Biochemist: The target is an Arc family DNA-binding protein from Paracoccus, possibly just one domain of it, and the binder is a 91-residue minibinder.

Target: MAYCLIMAQESESRSLDKVIVRLPDGMRDRIKAAAEANNRSMNAEIVATLEKEYPAPVPEVPEFDRIYALMSHIHAAETEEEQDIRMREANMVLDAADAPIRLQFSAERDYQGKRQIFMAMAPLGAIRRR

Starting binder: MESFKELLKKLKKDEDFKIIFRANDGQTFKVEPEAVESFSIKDLEYIIKFLERLKARMDKYKDDEDRKEGKRKIKQLIKLFKAQLKFLKSQ

In silico complex, binder last:
Amino acid sequence: MAYCLIMAQESESRSLDKVIVRLPDGMRDRIKAAAEANNRSMNAEIVATLEKEYPAPVPEVPEFDRIYALMSHIHAAETEEEQDIRMREANMVLDAADAPIRLQFSAERDYQGKRQIFMAMAPLGAIRRR
Amino acid sequence: MESFKELLKKLKKDEDFKIIFRANDGQTFKVEPEAVESFSIKDLEYIIKFLERLKARMDKYKDDEDRKEGKRKIKQLIKLFKAQLKFLKSQ
Repeated sequence: MAYCLIMAQESESRSLDKVIVRLPDGMRDRIKAAAEANNRSMNAEIVATLEKEYPAPVPEVPEFDRIYALMSHIHAAETEEEQDIRMREANMVLDAADAPIRLQFSAERDYQGKRQIFMAMAPLGAIRRR
Repeated sequence: MESFKELLKKLKKDEDFKIIFRANDGQTFKVEPEAVESFSIKDLEYIIKFLERLKARMDKYKDDEDRKEGKRKIKQLIKLFKAQLKFLKSQ
């Protein structure tokens, strides 16, 4: 779990908007049954349904300079554990924008034993779902 | 016409797709040619623009053998993606 994701969840949960909605007869039970089928709370089920019908705007796909900056940020990490964190964060940005590029570490290291970063264009493993 | 499949076949003969970008950090670049057929028009236009920007960045540095080969491969990739884009737009 990325550090930024954890901090954002904690901040958002205390300040989320609230609305009161009166439901027609039987709808509460139908929502509850769907939530149980999806293994989540009734509130999470409602939010997921609303997200489907009223999605947030898709972020713009990052331009070349932004992607290059992401790669540089990963390379600048002092440890490989921090590089892994920065790689996951970069791909979260690219995934949110539905970008046709993802970043991956090469299986091959350079001649000094350092990790190399690829720009993968198209599905490489779990990059994009169809 | 020079089809996507003909261009793809030429590119696959060159096993070394790796592009060494020697500015500061030796960035590398990988493309799986079979995936190109799955890109939308929007994605192809983005990728072509991206590769042209990358090539322009490489033109800022003095050529060595790796940069010359890298630029050649990027030109081939741009041709491949433009061929697929043209095909999709003609349908």

How does it sit?

Structural biologist: Every structure and outcome here is computed, and none is measured. The binder's helix 3 lays Y46, I47, F50, L54 and R57 across a largely hydrophobic target surface that includes F64, Y68, P100, I101 and M121, while binder R53 forms a salt bridge with target D65. On the binder's strand 2, F29 and K30 meet the target strand carrying F118, M119 and M121.

Biochemist: Should F21L with D25E and R57A be considered a gain-of-binding mutant?

Structural biologist: No, predicted binding is neutral, so the baseline stays. In the binder's strand 1, L21 rests on target Y68 as phenylalanine did. Loop residue 25 gives up its hydrogen bond to that tyrosine and only grazes target H75, while A57 keeps target F64 but loses Y68. The pose shifts, which may offset those losses.

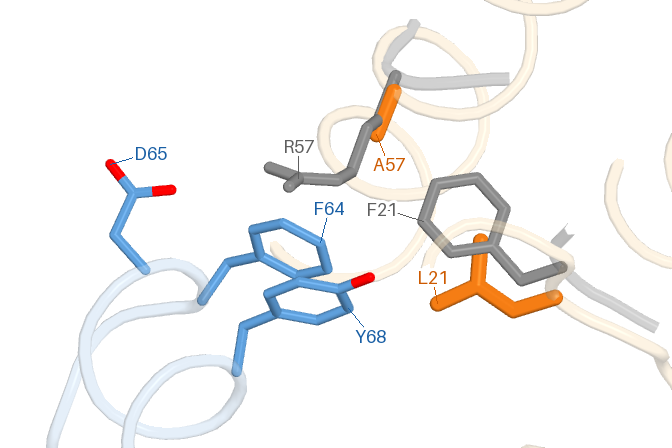
R57A and F21L near target F64, D65 and Y68, with old side chains gray, new ones orange and target residues blue. In every panel, a dashed line is a polar contact in that particular model; a bond that most other predictions lack is treated as absent in the text.

Biochemist: Is T28F a gain, a loss or neutral for binding?

Structural biologist: A predicted gain, and the new baseline. Threonine in the binder's strand 2 only skimmed the target. Phenylalanine packs against target Q116 and F118, and its backbone hydrogen-bonds with that of target I117 and M119. The strands now pair as in a β-sheet, which probably helps anchor the binder.

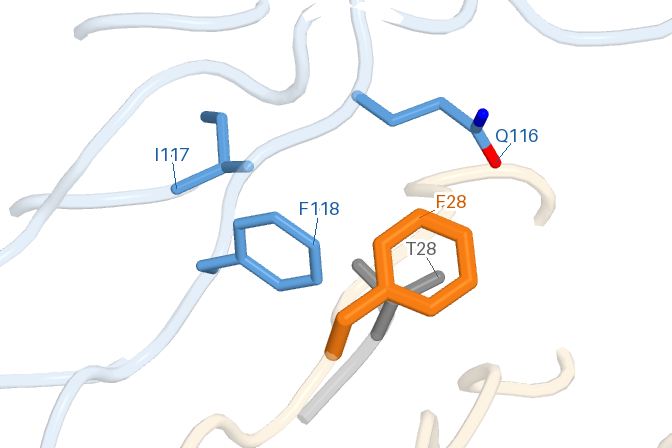
T28F beside target Q116, I117 and F118.

Biochemist: If F21Y and F29M went in, would the complex be more or less stable?

Structural biologist: About equally stable in the prediction, so neither is kept. Binder position 21 has no consistent target contact in this baseline or in the mutant. Methionine at 29, also hydrophobic, covers target M119 and M121 as phenylalanine did.

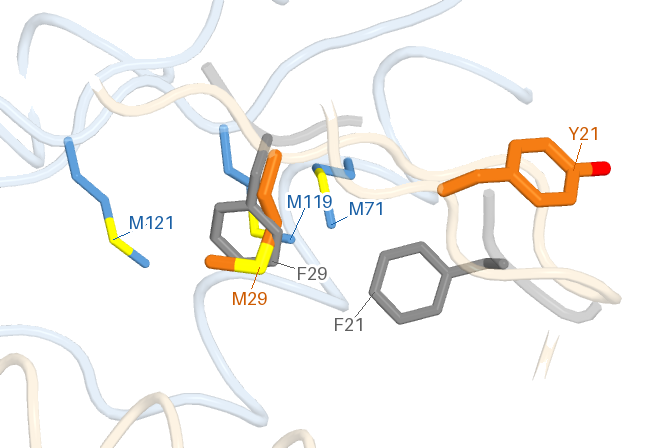
F29M and F21Y with target M71, M119 and M121.

Biochemist: Does F28P count as a gain of binding?

Structural biologist: No, it is predicted to lose binding, and F28 stays. Proline touches target I117 and F118 and retains the backbone hydrogen bond with M119, but the one with I117 disappears. Proline has no amide hydrogen to donate and fits strands poorly, so it probably disturbs the pairing.

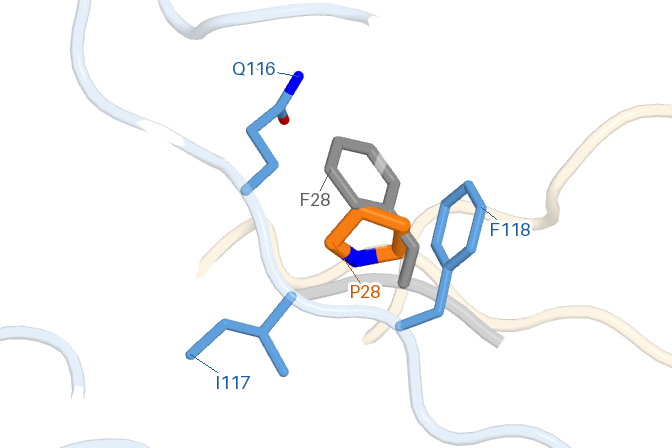
F28P beside target Q116, I117 and F118.

Biochemist: How would you label L54Q?

Structural biologist: A large predicted loss, so it is dropped. Leucine on the binder's helix 3 lay against target F64, and with glutamine no reliable pose emerges. A polar amide is presumably costly to bury against that aromatic ring, and it may also unsettle the binder's own packing.

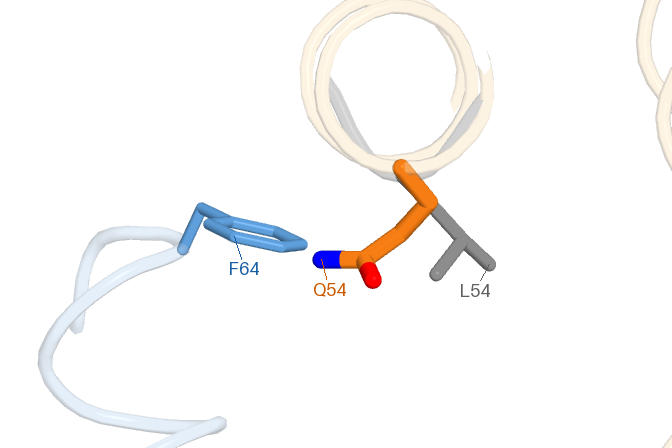
L54Q near target F64, with the mutant laid onto the earlier design's pose.

Biochemist: Would Q27M, S38E, F50W and R57Q together make the complex more or less stable?

Structural biologist: Less stable, as modelled, and the baseline holds. Previously, binder Q27 touched target M71, S38 touched target P123, and R57 met target F64 and Y68. Binder F50 nestled among target F64, I67, I101 and M119. Tryptophan may be too bulky there, but the mutant's placement is uncertain and no substitution can be singled out.

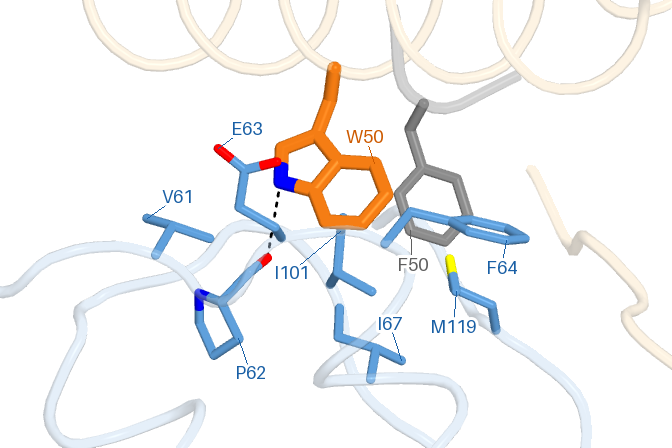
F50W among target residues including F64, I67, I101 and M119.

Biochemist: Is F28G with R57Y a gain-of-binding mutant?

Structural biologist: Yes, it gains predicted binding and becomes the baseline. Glycine gives up the ring's packing yet keeps the backbone hydrogen bonds to target I117 and M119, suggesting that the pairing can do without that side chain. Binder Y57 packs against target F64 and Y68 and hydrogen-bonds to Y68, as arginine did. Binder I20 also picks up target F118, and binder K30 picks up target A120. The credit cannot be divided between the substitutions.

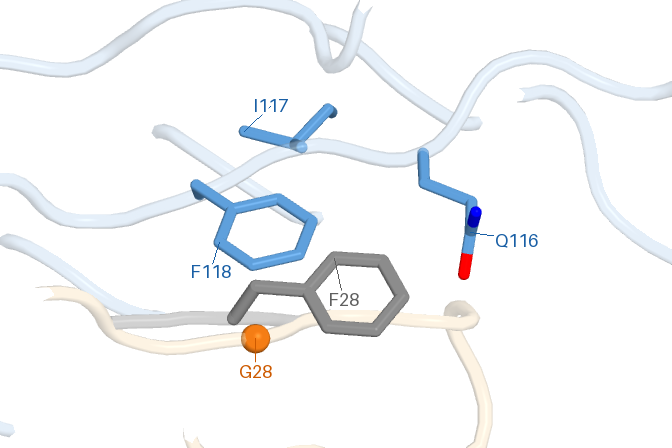
F28G beside target Q116, I117 and F118.

Biochemist: Gain, loss or neutral for R53H with Y57L?

Structural biologist: A computed loss, and both are discarded. These helix 3 positions still touch target F64, but the shorter, mostly uncharged histidine loses the salt bridge to target D65, and leucine loses target Y68. Binder F21 gains Y68, while binder K30 lets go of target Q104 and A120. The missing polar links are a plausible cause.

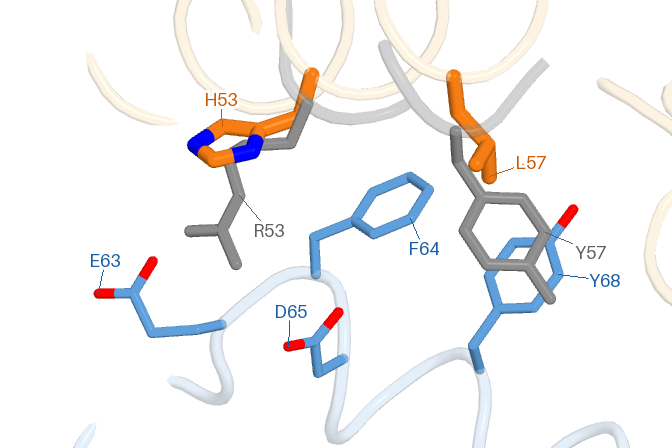
Y57L and R53H near target E63, F64, D65 and Y68.

Biochemist: With F21K and F29V, is the complex more or less stable?

Structural biologist: More stable by prediction, so both carry forward. Binder F21 had been touching target M119, whereas lysine finds no lasting contact. Binder V29 keeps target M121 but loses M119, and binder I20 leaves target F118. Valine generally suits strands, but the contacts don't explain this gain.

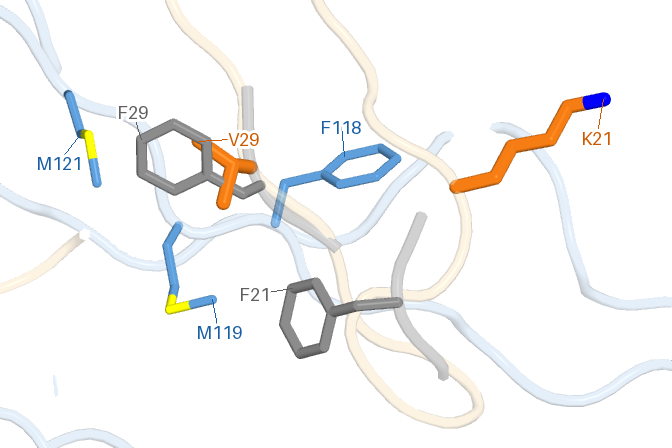
F29V and F21K with target F118, M119 and M121.

Biochemist: Should E32Y with F50D be considered a gain of binding?

Structural biologist: No, predicted binding falls sharply, and the baseline stays. Binder E32, in a loop, merely brushed target M121, whereas F50 sat among target F64, I67, I101, M119 and M121. The mutant has no dependable pose. Putting a charge into that greasy pocket is the likelier cause, though F50D is not tested alone.

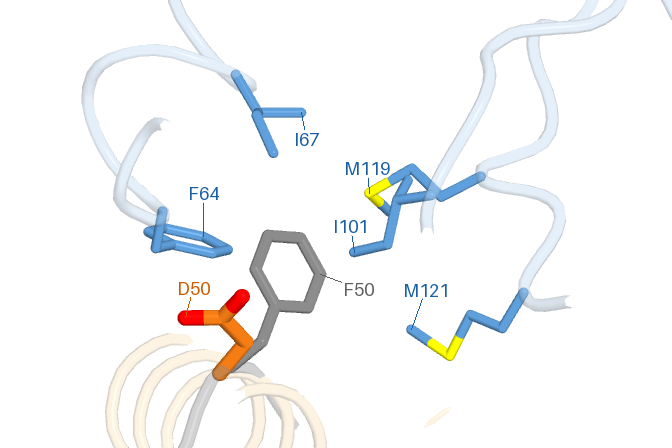
F50D among target F64, I67, I101, M119 and M121, with the mutant laid onto the earlier design's pose.

Biochemist: Which label fits Y46F with I47R?

Structural biologist: Loss, and a large one in the prediction, so neither is kept. On the binder's helix 3, F46 still packs against target V61, P100 and I101, but without the hydroxyl it cannot hydrogen-bond to the backbone of P62. Binder R47 keeps target P100 and M121 and adds hydrogen bonds to the backbone of P100 and A122. Those may not repay burying a charge where isoleucine sat. Binder S38 also loses target P123.

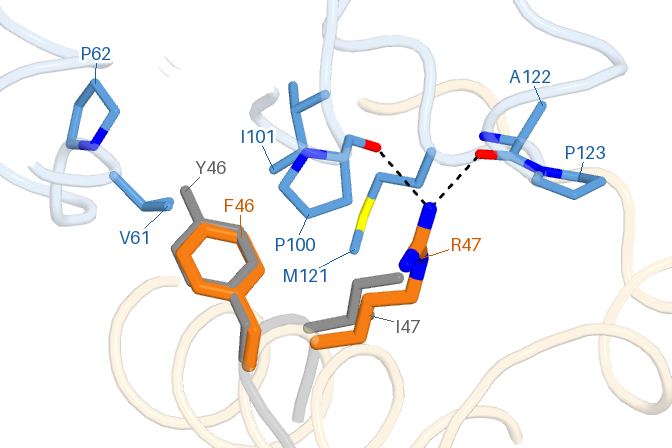
Y46F and I47R with target V61, P62, P100, I101, M121, A122 and P123.

Biochemist: Would D25V, G26N, Q27I and L51A stabilize or destabilize the complex?

Structural biologist: It is predicted to be much less stable, so all are dropped. Binder V25 now packs against target S72 and H75, and binder D16 and K18 gain target F118 and Q116, respectively. But N26 trades glycine's backbone hydrogen bond with target I117 for a bond to D110. Binder I27 still touches target Y68 and M71 but loses the hydrogen bond to Y68, and A51 falls short of target M121, which leucine reached. The new peripheral contacts seem a poor exchange.

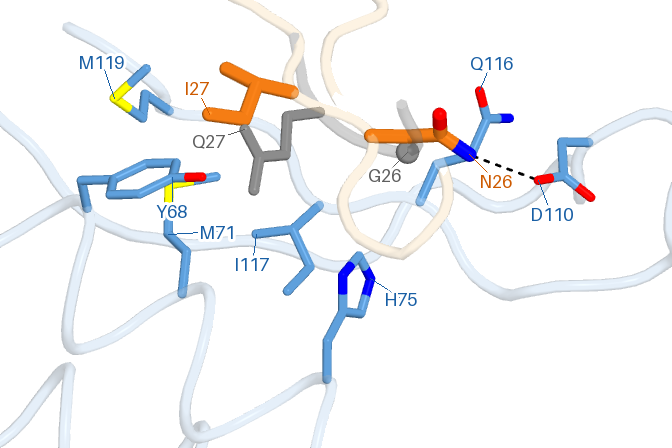
Q27I and G26N with target residues including Y68, M71, D110 and I117.

Biochemist: Is Q27G with A35L and S38E a gain-of-binding mutant?

Structural biologist: Yes, binding is expected to improve, and this becomes the baseline. The pose shifts, and binder G27 gives up target Y68 and M71 while taking over the backbone hydrogen bond to I117 from binder G26. On the binder's helix 2, positions 35 and 38 still touch target P123, and E38 adds a salt bridge to target R129. That charge pairing may help, though S38E also appeared in an earlier mutant that lost ground.

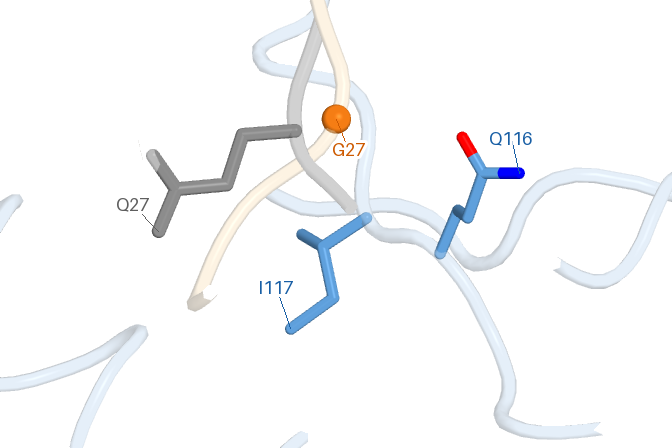
Q27G beside target Q116 and I117, with the old binder laid onto the new pose.

Biochemist: And Q76N: gain, loss or neutral?

Structural biologist: Neutral in the prediction, so Q76 stays. This position on the binder's helix 4 makes no persistent target contact with either amide side chain.

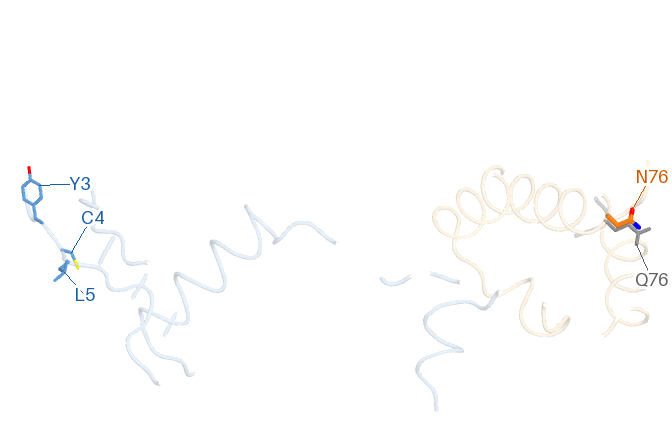
Q76N with target Y3, C4 and L5.

Biochemist: If D14L and I19Y went in, how would stability change?

Structural biologist: The modelled complex is about equally stable, and the baseline stands. Binder loop position 14 has no regular target contact either way. In strand 1, isoleucine grazed target F118 and tyrosine packs against target M119, with no evident net benefit.

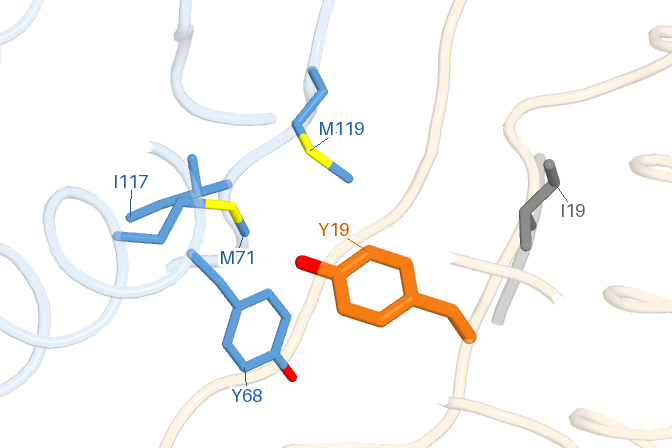
I19Y with target Y68, M71, I117 and M119, with the old binder laid onto the new pose.

Biochemist: Do R22I, A23D, D43E and L54V together gain binding?

Structural biologist: Yes, by prediction, and all carry forward. The pose shifts, and binder loop positions 22 and 23 join the interface: I22 packs against target F64, Y68 and M119, and D23 hydrogen-bonds to Y68. Binder E43 keeps target P100 and the hydrogen bond to the L124 backbone, and adds P123. Binder V54 stays on target F64 and, unlike the earlier glutamine, is nonpolar. Binder G26 regains target I117 and V29 regains target M119, while F50 loses target I67. The newly engaged loop may contribute, but nothing isolates it.

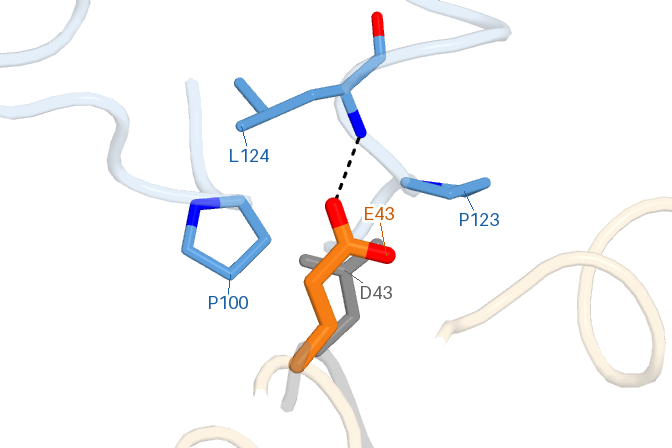
D43E beside target P100, P123 and L124.

Biochemist: What is the label for I19E with V31L?

Structural biologist: A predicted gain, and both are kept. Binder position 19 lies against target F118 before and after, as loop position 31 does against target M121. Binder L35 gains target A122, and binder I22 loses target M119. Leucine may fill the space beside M121 better, but the contacts leave the cause unclear.

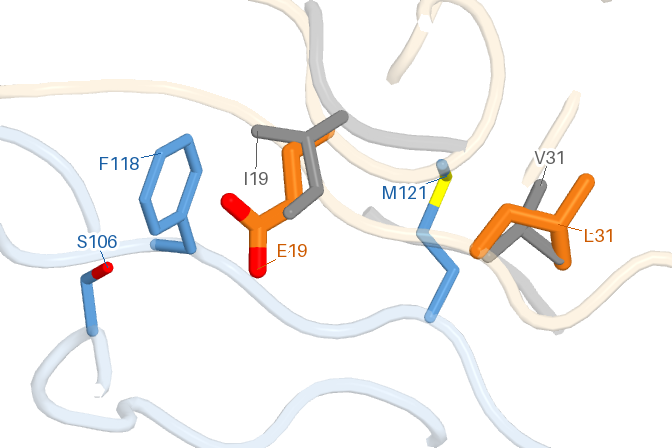
I19E and V31L with target S106, F118 and M121.

Biochemist: Which design is best overall?

Structural biologist: That last mutant, whose interface is confidently modelled and whose predicted binding is far better than the starting design's.

Final binder: MESFKELLKKLKKDEDFKEIKIDNDGGGVKLEPELVEEFSIKELEYIIKFLERVKAYMDKYKDDEDRKEGKRKIKQLIKLFKAQLKFLKSQ

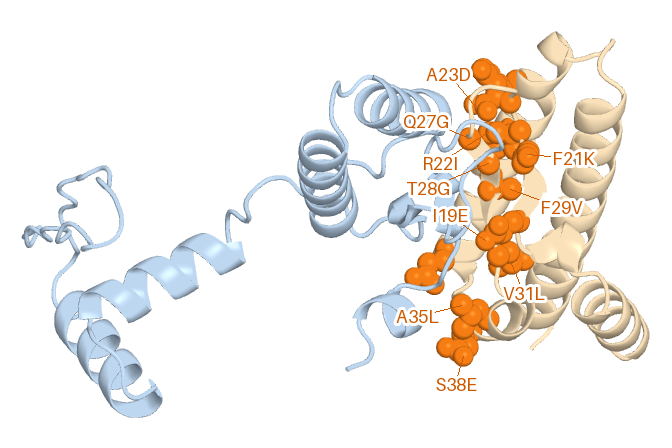
The whole final complex, with the target pale blue, the binder pale orange and side chains that differ from the start as orange spheres.

Biochemist: So what does this target want from a binder?

Structural biologist: The predictions favor a paired strand beside a hydrophobic core. Binder G26, G28 and K30 make backbone hydrogen bonds along target I117, M119 and M121, and glycine suffices at 28. Binder F50 fills the pocket among target F64, I101, M119 and M121. Nonpolar side chains at binder positions 29, 31, 39, 47 and 51 surround target M121, and those at 22 and 54 cover target F64.

Around the rim they favor matched polar groups: binder Y46 to the target's P62 backbone, R53 to target D65, D23 and Y57 to target Y68, E38 to target R129, and E43 to the target's L124 backbone. Many of these appear only in combined mutants, so their individual worth is uncertain.

They argue most directly against proline at binder position 28 and glutamine at 54. Combined mutants also caution against a charge at 47 or 50, tryptophan at 50, alanine at 51, and removing the polar links at 46, 53 and 57.